The target is ribosomal silencing factor RsfS from an alphaproteobacterium, and the binder is a nanobody.

Target sequence: MHRLVMTSLDDDQAVEAVSIPLAGKSSIADYMVIASGRSTRQVASMATKLAEKIKAECGCIVRIEGLPAADWVLLDAGDIIIHLFRPEVRSFYNLERMWQFGEAPAASAATPQA

Starting nanobody sequence: QVQLQESGGGLVQAGGSLRLSCAVSGITFPILAAYWYRQAPGKQRELVAIIFLPDFRLYADSAKGRFTISRDNTKNTVYLQMDNLKPEDTAVYYCNAYDKDGDYWGQGTQVTVSS

Structure prediction before any mutation:
């Protein structure tokens, strides 16, 4: 499934598609995939095509949120969570930051007490 | 400035329930992404639950079926309902949000589950 997702986004000319493996980081999914489209129409098209391909090849029903607005579309493929954004919305939410190890909560770090 | 404040932690017996709240202030836009993390002593901080968009929810395996994330946009508050608590759930719980201006964390609320 992961290869299908990345190939579909590449075929549809997704901008800055990244795949974040979550093994060793979280059990919410196996991968979080984040990509951009240049327009809400491209974002919606990429989402619809990807959902159809996953259903056709894997027999999996994909849940989609964020249509028809398509400034942020989320696809839940079970083990893979896919986020498709307009670029300004992607920068606003910056989901990639949540998976950076070593980034402690610097502004509010609590001191342990005995 | 955006500030997050957790509340609702405390000491509870195993099998009990707690509801954590995360009040968000200083925000001028709806919260579309919010997170709960926890950190036990000597362990790495781990993601517990996510809420995306109006109602898309994801849970770590350790939380599935016992914890429910939700939010009330009229109060700019995110919740974590924790049921059937176990001693392994003992940790400091943090809420988190981020946007173009920063990565925002609360100071945490202690949850202690005794057997």
């Amino acid at each position: 499934m992961h290869r299908l997702v990345m190939t579909s986004l590449d075929d549809d000319q997704a901008v800055e598609a990244v795949s974040i493996p979550l093994a060793g980081k979280s059990s919410i999914a196996d991968y979080m995939v984040i990509a951009s489209g240049r327009s809400t129409r491209q974002v919606a098209s990429m989402a619809t095509k990807l959902a159809e391909k996953i259903k056709a090849e894997c027999g999996c029903i994909v849940r989609i949120e964020g249509l028809p607005a398509a400034d942020w579309v989320l696809l839940d493929a079970g083990d893979i969570i896919i986020h498709l954004f307009r670029p300004e919305v992607r920068s606003f939410y910056n989901l990639e930051r949540m998976w950076q190890f070593g980034e402690a909560p610097a502004a509010s770090a609590a001191t342990p007490q005995a | 400035q955006v500030q997050l404040q957790e509340s609702g932690g405390g000491l509870v017996q195993a099998g009990g329930s707690l509801r954590l709240s995360c009040a968000v202030s200083g925000i001028t836009f709806p919260i579309l992404a919010a997170y709960w993390y926890r950190q036990a002593p000597g362990k790495q901080r781990e993601l517990v639950a996510i809420i995306f968009l109006p109602d898309f929810r994801l849970y770590a395996d350790s939380a599935k079926g016992r914890f429910t994330i939700s939010r009330d946009n009229t109060k700019n508050t995110v919740y974590l309902q924790m049921d059937n608590l176990k001693p392994e759930d003992t940790a400091v719980y943090y809420c988190n949000a981020y946007d173009k201006d920063g990565d925002y964390w609360g100071q945490g609320t202690q949850v202690t589950v005794s057997s």

Every structure and every change in binding described here is computed by a model that scores predicted interfaces, and none of it has been measured. Residues are numbered sequentially along each chain shown.

## Variant 1: Leu53, Tyr98 and Lys100

This variant puts tyrosine in place of Leu53 in CDR2, and phenylalanine in place of Tyr98 and proline in place of Lys100, both in CDR3. It is predicted to bind worse than the starting design, which stays the reference. In the reference, Leu53 packs against the target's Glu65 and Trp72, Tyr98 lies across Tyr93, Asn94, Leu95 and Met98 of the target, and Lys100 shares a backbone-to-backbone hydrogen bond with the target's Phe92. The model cannot place the variant reliably, so its new contacts are unknown. Proline is poorly suited to keeping a backbone hydrogen bond, which may be part of the problem.

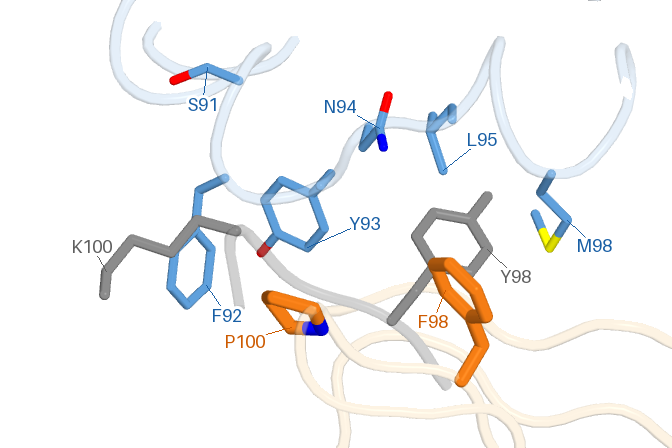
Phenylalanine in place of Tyr98 and proline in place of Lys100, with the old side chains gray, the new ones orange and target residues including Phe92, Tyr93 and Met98 blue. Dashes in these pictures mark polar contacts in a single prediction; the text goes by what most predictions agree on, which may be fewer bonds.

## Variant 2: Leu53, Lys100 and Asp103

Here valine stands in place of Leu53, isoleucine in place of Lys100 and lysine in place of Asp103, a CDR3 residue. The model ranks the variant lower, and the reference is unchanged. Asp103 starts out only grazing the target's Arg97, while Leu53 and Lys100 make the contacts described above. No dependable pose comes back for the variant. One likely contributor is charge: lysine at 103 brings a positive group towards the positive Arg97, where an acid had been.

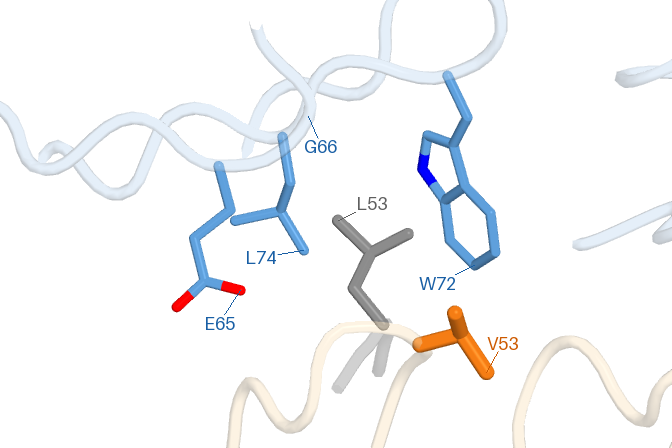
Valine in place of Leu53, laid onto the earlier design's pose, near the target's Glu65, Gly66, Trp72 and Leu74.

## Variant 3: Ala33, Tyr59 and Tyr98

The mutations are glycine in place of Ala33 in CDR1, threonine in place of Tyr59 at the end of CDR2, and isoleucine in place of Tyr98. Together they are predicted to be deleterious, and the reference stays. Ala33 sits lightly against the target's Trp72 and Tyr93, and Tyr59 lightly against Ser27 and Ile28; only Tyr98 has substantial packing to lose. The variant's own interface is not predicted with any certainty, so the contacts do not show which of the three mutations does the harm.

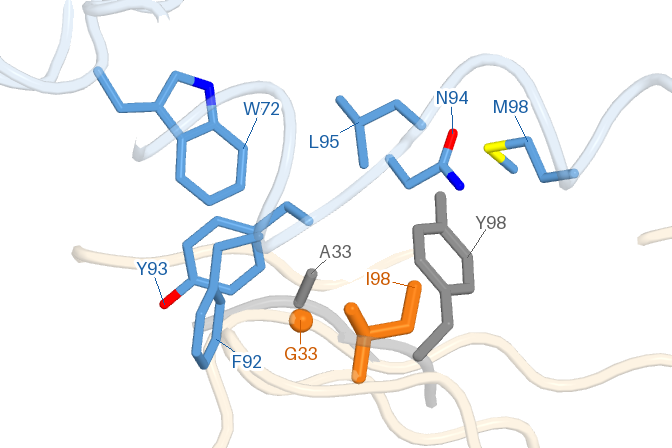
Isoleucine in place of Tyr98 and glycine in place of Ala33, laid onto the earlier design's pose, with target residues including Trp72, Tyr93 and Met98.

## Variant 4: Phe52 and Asp99

Isoleucine replaces Phe52 in CDR2, and tryptophan replaces Asp99 in CDR3. Predicted binding is weaker, so nothing is carried forward. Phe52 is a central contact of the starting design, packed against the target's Trp72, Leu74, His83 and Leu95, while Asp99 rests on Phe92. The model does not settle on a pose for the variant. Isoleucine is greasy but lacks a flat aromatic ring, and that probably makes it a poorer partner for this patch, although the change at Asp99 could also contribute.

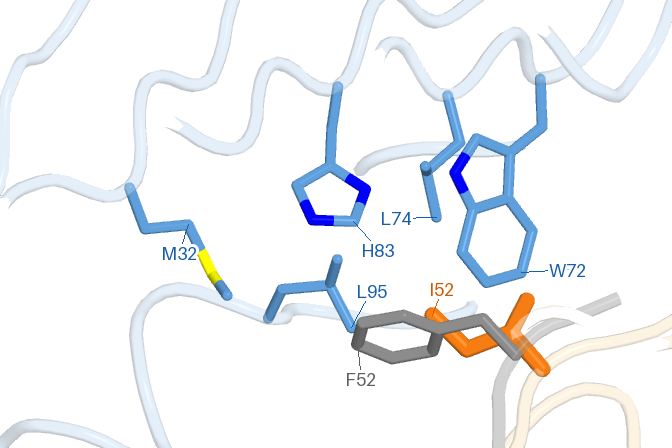
Isoleucine in place of Phe52, laid onto the earlier design's pose, near the target's Met32, Trp72, Leu74, His83 and Leu95.

## Variant 5: Phe52 and Tyr98

This variant has tyrosine in place of Phe52 and asparagine in place of Tyr98. It ranks better than the starting design, and with both mutations it becomes the new reference. Tyr52 keeps all the packing of Phe52 on the target's Trp72, Leu74, His83 and Leu95, and adds a hydrogen bond to Trp99. Asn98 gives up the broad packing of the old tyrosine, but its side chain hydrogen-bonds to the backbone of the target's Tyr93. Nearby, Leu53 now also reaches Leu74, and Phe56 reaches Leu75 and Ile81. The added polar contacts plausibly help, though the two mutations are not separated.

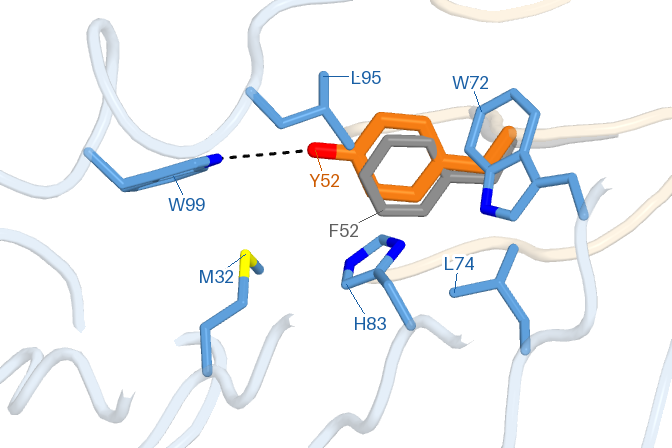
Tyrosine in place of Phe52, near target residues including Trp72, Leu74, His83 and Trp99.

## Variant 6: Phe56, Lys100 and Asp103

Leucine takes the place of Phe56 in CDR2, arginine that of Lys100 and phenylalanine that of Asp103. The set is predicted to be damaging, and the reference stays. Phe56 had a backbone hydrogen bond to the target's Glu65 and packed on Glu65, Leu74, Leu75, Asp76 and Ile81; Leu56 holds only Glu65, Trp72 and Leu74. Phe103 gains packing on Met98 and Pro105, but Arg100 loses its steady hold on Phe92. The whole pose shifts, and Phe29 also leaves Phe92. The lost anchorage around Phe92 may outweigh what Phe103 gains.

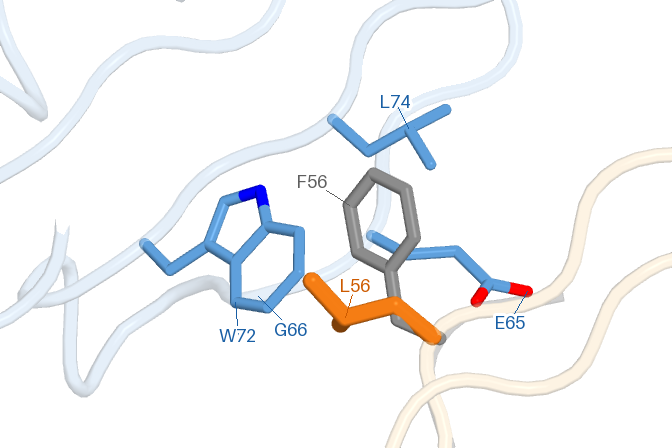
Leucine in place of Phe56, with the old binder laid onto the new pose, near the target's Glu65, Gly66, Trp72 and Leu74.

## Variant 7: Tyr52, Leu53 and Phe56

Three neighbouring CDR2 mutations come together: tryptophan in place of Tyr52, histidine in place of Leu53 and leucine in place of Phe56. This variant ranks lower than the reference, which is kept. Trp52 still packs on the target's Trp72, Leu74 and His83 and adds Met32 and Trp99, but loses Leu95 and the hydrogen bond to Trp99. His53 keeps only Trp72, without Glu65 or Leu74, and Leu56 keeps only Glu65 and Leu74. Histidine is more polar than leucine, which may weaken this mostly hydrophobic stretch, but no single mutation can be blamed.

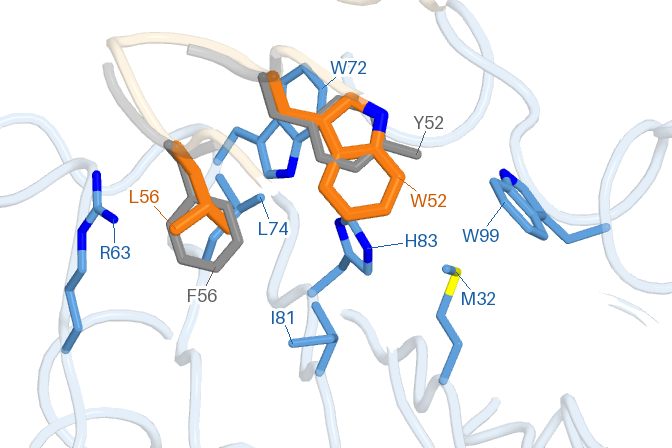
Tryptophan in place of Tyr52 and leucine in place of Phe56, near target residues including Trp72, Leu74, His83 and Trp99.

## Variant 8: Asn98 and Asp103

Tyrosine returns in place of Asn98, alongside asparagine in place of Asp103. Predicted binding is weaker than the reference's, and neither mutation is kept. Tyr98 packs on the target's Arg97 and Met98 but no longer makes the hydrogen bond to Tyr93's backbone. Position 103 has no steady contact before or after. The pose moves, and three contacts elsewhere disappear: Phe29 with Phe92, Ala33 with Tyr93, and Leu47 with Trp99. The larger tyrosine may be what pushes the loop out of place.

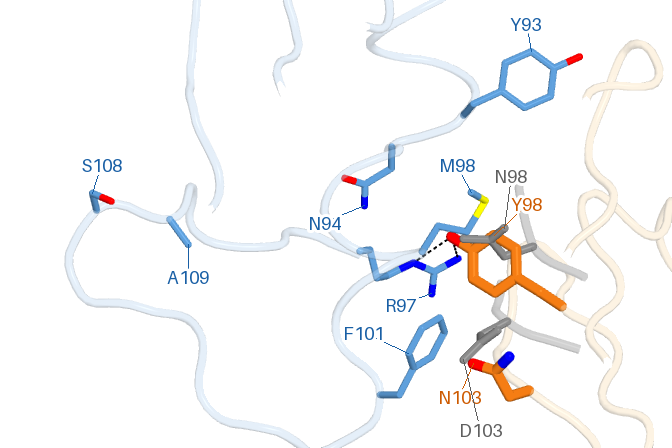
Tyrosine in place of Asn98 and asparagine in place of Asp103, near target residues including Tyr93, Arg97 and Met98.

## Variant 9: Tyr52, Phe56 and Asn98

This variant places phenylalanine at Tyr52, leucine at Phe56 and tyrosine at Asn98. It is predicted to be far worse, and the reference stands. Phe52 and Tyr98 are the starting design's own residues, so this is in effect the starting design with Leu56 added. The model offers no trustworthy pose. The reference's hydrogen bonds from Tyr52 to the target's Trp99 and from Asn98 to the backbone of Tyr93 depend on the polar side chains removed here, which is a reasonable partial explanation.

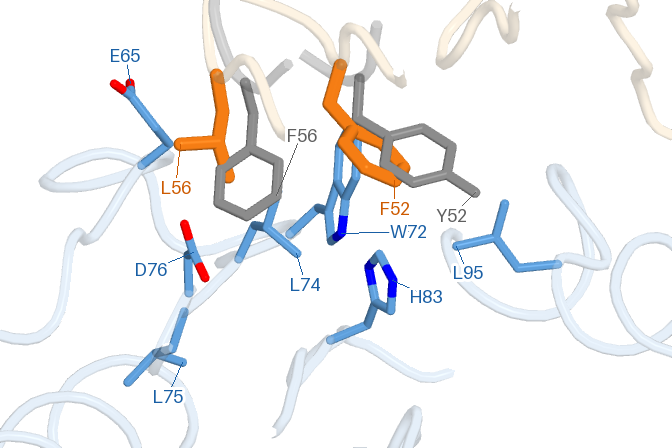
Phenylalanine in place of Tyr52 and leucine in place of Phe56, near target residues including Glu65, Trp72, Leu74 and His83.

## Variant 10: Leu58 and Lys100

Threonine goes in place of Leu58, late in CDR2, and tyrosine in place of Lys100. The pair is predicted to be strongly deleterious, leaving the reference as it was. Leu58 packs on the target's Ile28 and Ile81, and Lys100 holds Phe92 through its backbone and by packing. What replaces these contacts is unclear, because the predicted pose is unreliable. Threonine is smaller and more polar than leucine, so it probably suits the two isoleucines less well; the part played by Tyr100 remains open.

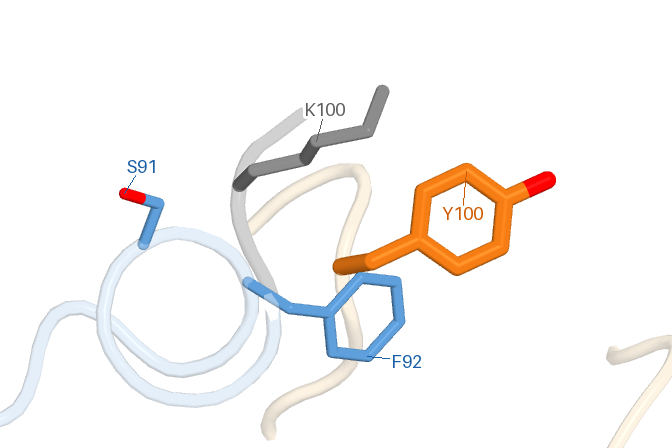
Tyrosine in place of Lys100, laid onto the earlier design's pose, near the target's Ser91 and Phe92.

## Variant 11: Leu32, Phe56 and Asp103

The mutations are glycine in place of Leu32 in CDR1, leucine in place of Phe56 and phenylalanine in place of Asp103. This combination ranks higher, and all three pass into the new reference. Gly32 gives up Leu32's packing on the target's Tyr93 and only grazes Trp72 and Tyr93. Leu56 packs on Arg63, Glu65, Leu74 and Asp76, without the earlier backbone hydrogen bond. Phe103 now packs on Arg97 and Met98, and Pro54 moves onto Trp72 and Leu74. In exchange, Tyr52 loses its hydrogen bond to Trp99. The new hydrophobic packing may compensate. Leu56 and Phe103 appeared together in variant 6 with Arg100 and ranked worse, so their value seems to depend on their surroundings.

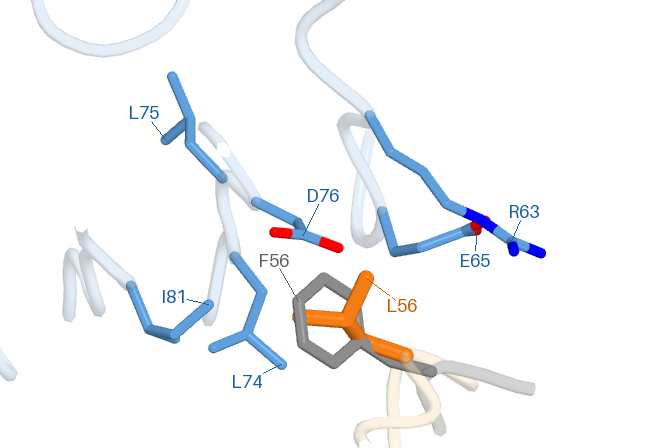
Leucine in place of Phe56, near target residues including Arg63, Glu65, Leu74 and Asp76.

## Variant 12: Gly32, Leu53 and Asp55

Methionine is placed at Gly32, valine at Leu53 and tyrosine at Asp55 in CDR2. The model ranks the result far lower, and the reference does not change. On paper there are gains: Met32 packs on the target's Phe92 and Tyr93, Tyr55 on Gly66, Val53 makes a backbone hydrogen bond to Tyr93, and Arg57 forms a salt bridge with Glu65. But the pose shifts, and Phe29 leaves Phe92, Leu47 leaves Trp99 and Pro54 leaves Glu65. The added bulk at 32 and 55 may force this move, at the expense of established contacts.

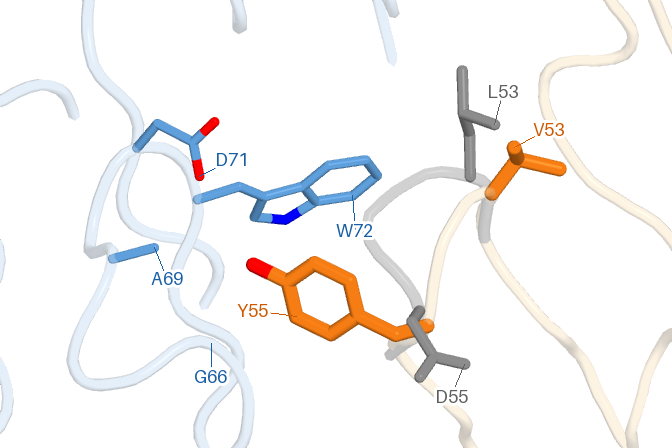
Tyrosine in place of Asp55 and valine in place of Leu53, with the old binder laid onto the new pose, near the target's Gly66, Ala69, Asp71 and Trp72.

## Variant 13: Ile50, Leu53 and Asp55

Tryptophan replaces Ile50 at the start of CDR2, proline replaces Leu53 and arginine replaces Asp55. Predicted binding is much weaker, and the reference remains. Ile50 packs on the target's Trp99, Leu53 on Trp72, and Asp55 only skims Glu65. Arginine near Glu65 looks attractive on charge alone, yet it does not rescue the variant, whose pose is not resolved. Tryptophan is much larger than isoleucine and may simply not fit at position 50.

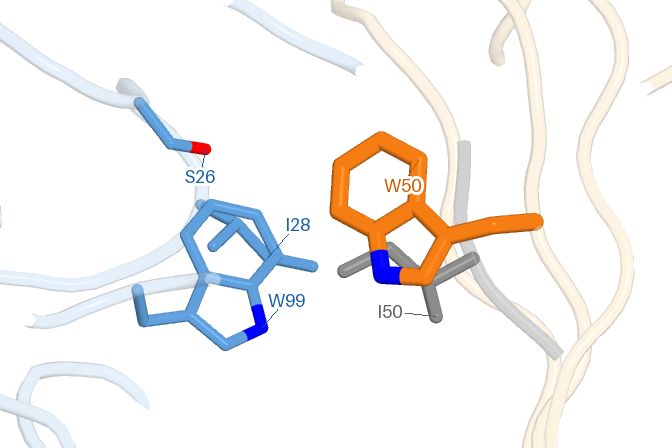
Tryptophan in place of Ile50, near the target's Ser26, Ile28 and Trp99.

## Variant 14: Asp55, Asn96 and Asp101

Glycine comes in for Asp55, leucine for Asn96 and asparagine for Asp101, the last two in CDR3. The variant is predicted to be advantageous and becomes the reference with all three mutations. The clearest change is at position 96: Asn96 has no steady contact, whereas Leu96 packs on the target's Met98 and Pro105. Trp105 of the binder also gains Ala104, while Leu56 loses Arg63. Gly55 and Asn101 touch the target as little as the acids did. Hydrophobic packing by Leu96 is the likeliest source of the gain, though removing a negative charge near Glu65 may also help.

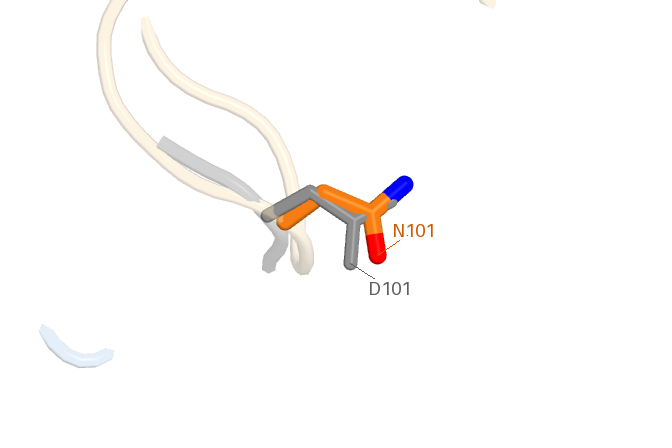
Asparagine in place of Asp101, with no target residue close enough to be drawn.

## Variant 15: Gly32, Ile50 and Pro54

Serine is introduced at Gly32, glycine at Ile50 and valine at Pro54 in CDR2. This set is predicted to be severely damaging, and the reference is retained. Gly32 makes only slight contact, but Ile50 packs on the target's Trp99, and Pro54 on Glu65, Trp72 and Leu74. The variant's pose is too uncertain to read. Glycine has no side chain to cover Trp99, a plausible reason for at least part of the loss.

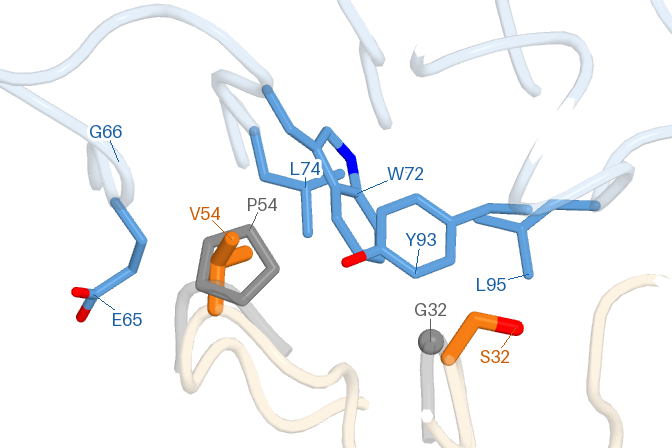
Valine in place of Pro54 and serine in place of Gly32, near target residues including Glu65, Trp72, Leu74 and Tyr93.

## Variant 16: Gly32, Tyr52 and Gly102

Isoleucine is put in place of both Gly32 and Tyr52, and glutamine in place of Gly102 in CDR3. It ranks far worse, so the reference carries on. Tyr52 packs on the target's Trp72, Leu74, His83 and Leu95, while Gly32 and Gly102 make only passing contact, the latter with Arg97. The new interface cannot be modelled with assurance. As in variant 4, isoleucine at 52 lacks an aromatic ring for this patch, which probably counts against it.

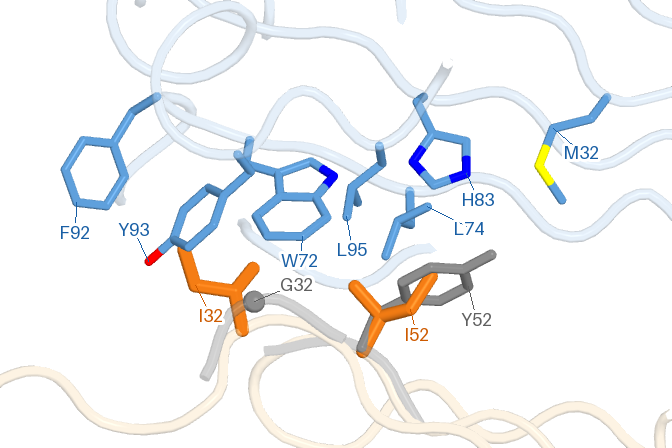
Isoleucine in place of Tyr52 and of Gly32, laid onto the earlier design's pose, near target residues including Trp72, Leu74, His83 and Tyr93.

## Variant 17: Tyr35, Leu96 and Tyr104

This variant carries glycine in place of Tyr35 in CDR1, asparagine in place of Leu96 and leucine in place of Tyr104 in CDR3. Its predicted binding is weaker, and the reference holds. Tyr35 packs on the target's Met98, but Gly35 reaches nothing steadily. Asn96 only brushes Met98 and loses Pro105. Tyr37 lets go of Met98 and Ala104, and Ile50 exchanges Trp99 for Met98. Position 104 has no steady contact in either case. Lost hydrophobic cover around Met98 fits the result.

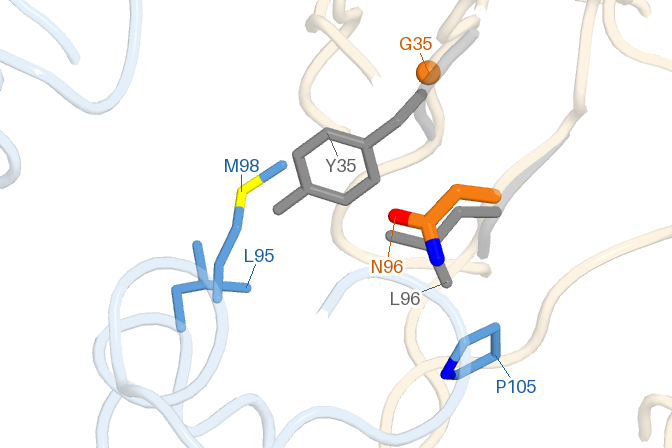
Asparagine in place of Leu96 and glycine in place of Tyr35, near the target's Leu95, Met98 and Pro105.

## Variant 18: Tyr52 and Leu56

Phenylalanine replaces both Tyr52 and Leu56. The double mutation is predicted to be highly unfavourable, and the reference stays in place. Yet Phe52 packs on the same target residues as Tyr52 does: Trp72, Leu74, His83 and Leu95. Phe56 keeps Glu65, Leu74 and Asp76 and even adds Arg63. The contacts therefore do not explain the large drop.

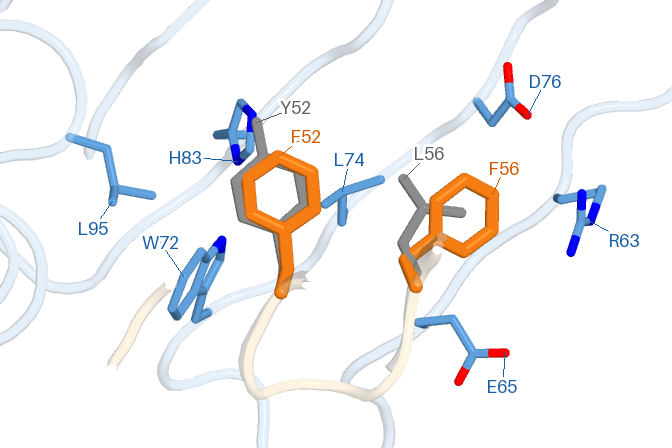
Phenylalanine in place of Tyr52 and of Leu56, near target residues including Glu65, Trp72, Leu74 and His83.

## Variant 19: Ala33, Pro54 and Leu56

Tryptophan takes the place of Ala33, leucine that of Pro54 and asparagine that of Leu56. The model predicts far weaker binding, and the reference is not replaced. Ala33 packs on the target's Leu95, Pro54 on Glu65, Trp72 and Leu74, and Leu56 on Glu65, Leu74 and Asp76. No firm pose emerges for the variant. Tryptophan is far bulkier than alanine and may not fit at 33, while polar asparagine is a weak match for Leu74; the two effects cannot be told apart.

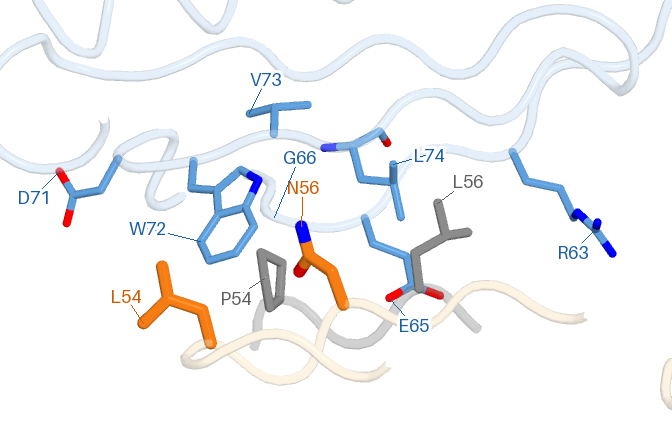
Asparagine in place of Leu56 and leucine in place of Pro54, near target residues including Glu65, Trp72 and Leu74.

## The final design

The best design overall is variant 14, predicted to bind far better than the starting nanobody, with moderate confidence in its interface. It carries Gly32, Tyr52, Gly55, Leu56, Leu96, Asn98, Asn101 and Phe103.

Final nanobody sequence: QVQLQESGGGLVQAGGSLRLSCAVSGITFPIGAAYWYRQAPGKQRELVAIIYLPGLRLYADSAKGRFTISRDNTKNTVYLQMDNLKPEDTAVYYCLANDKNGFYWGQGTQVTVSS

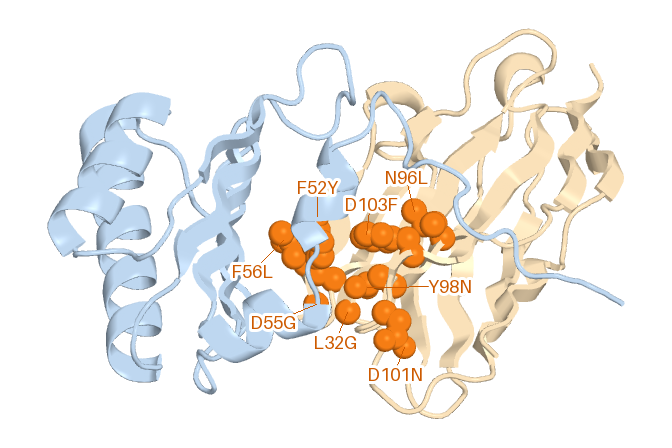
The whole final complex, with the target pale blue, the binder pale orange and the side chains that differ from the start shown as orange spheres.

## What this target wants from a binder

The predictions favor a largely hydrophobic CDR2 laid over the target's Trp72 and Leu74, with an aromatic residue at its centre. At position 52, tyrosine does best; isoleucine, tryptophan and phenylalanine all appear in lower-ranked variants, though always with other mutations. Leu53, Pro54 and Leu58 are best left alone, since every set that changes them ranks worse. Ile50, against Trp99, appears in losing sets when made either larger or smaller.

Position 56 depends on context. Leucine there ranks worse in three combinations and better in one, alongside Gly32 and Phe103. Once it is in place, sets with phenylalanine or asparagine do much worse.

In CDR1, keep glycine at 32: methionine, serine and isoleucine all occur in far worse variants. Keep Ala33 small and Tyr35 in place over Met98.

In CDR3, the predictions favor leucine at 96 and phenylalanine at 103, packing around Met98, and asparagine at 98 for its hydrogen bond to Tyr93's backbone. Lys100, beside Phe92, is worth keeping, because proline, isoleucine, arginine and tyrosine all feature in weaker sets.

Avoid adding bulk at 32 or 55 merely to gain contacts, and avoid placing a positive charge at 103, near Arg97. Most of these mutations were tested in groups, so each lesson is a well-supported starting guess, not an isolated effect.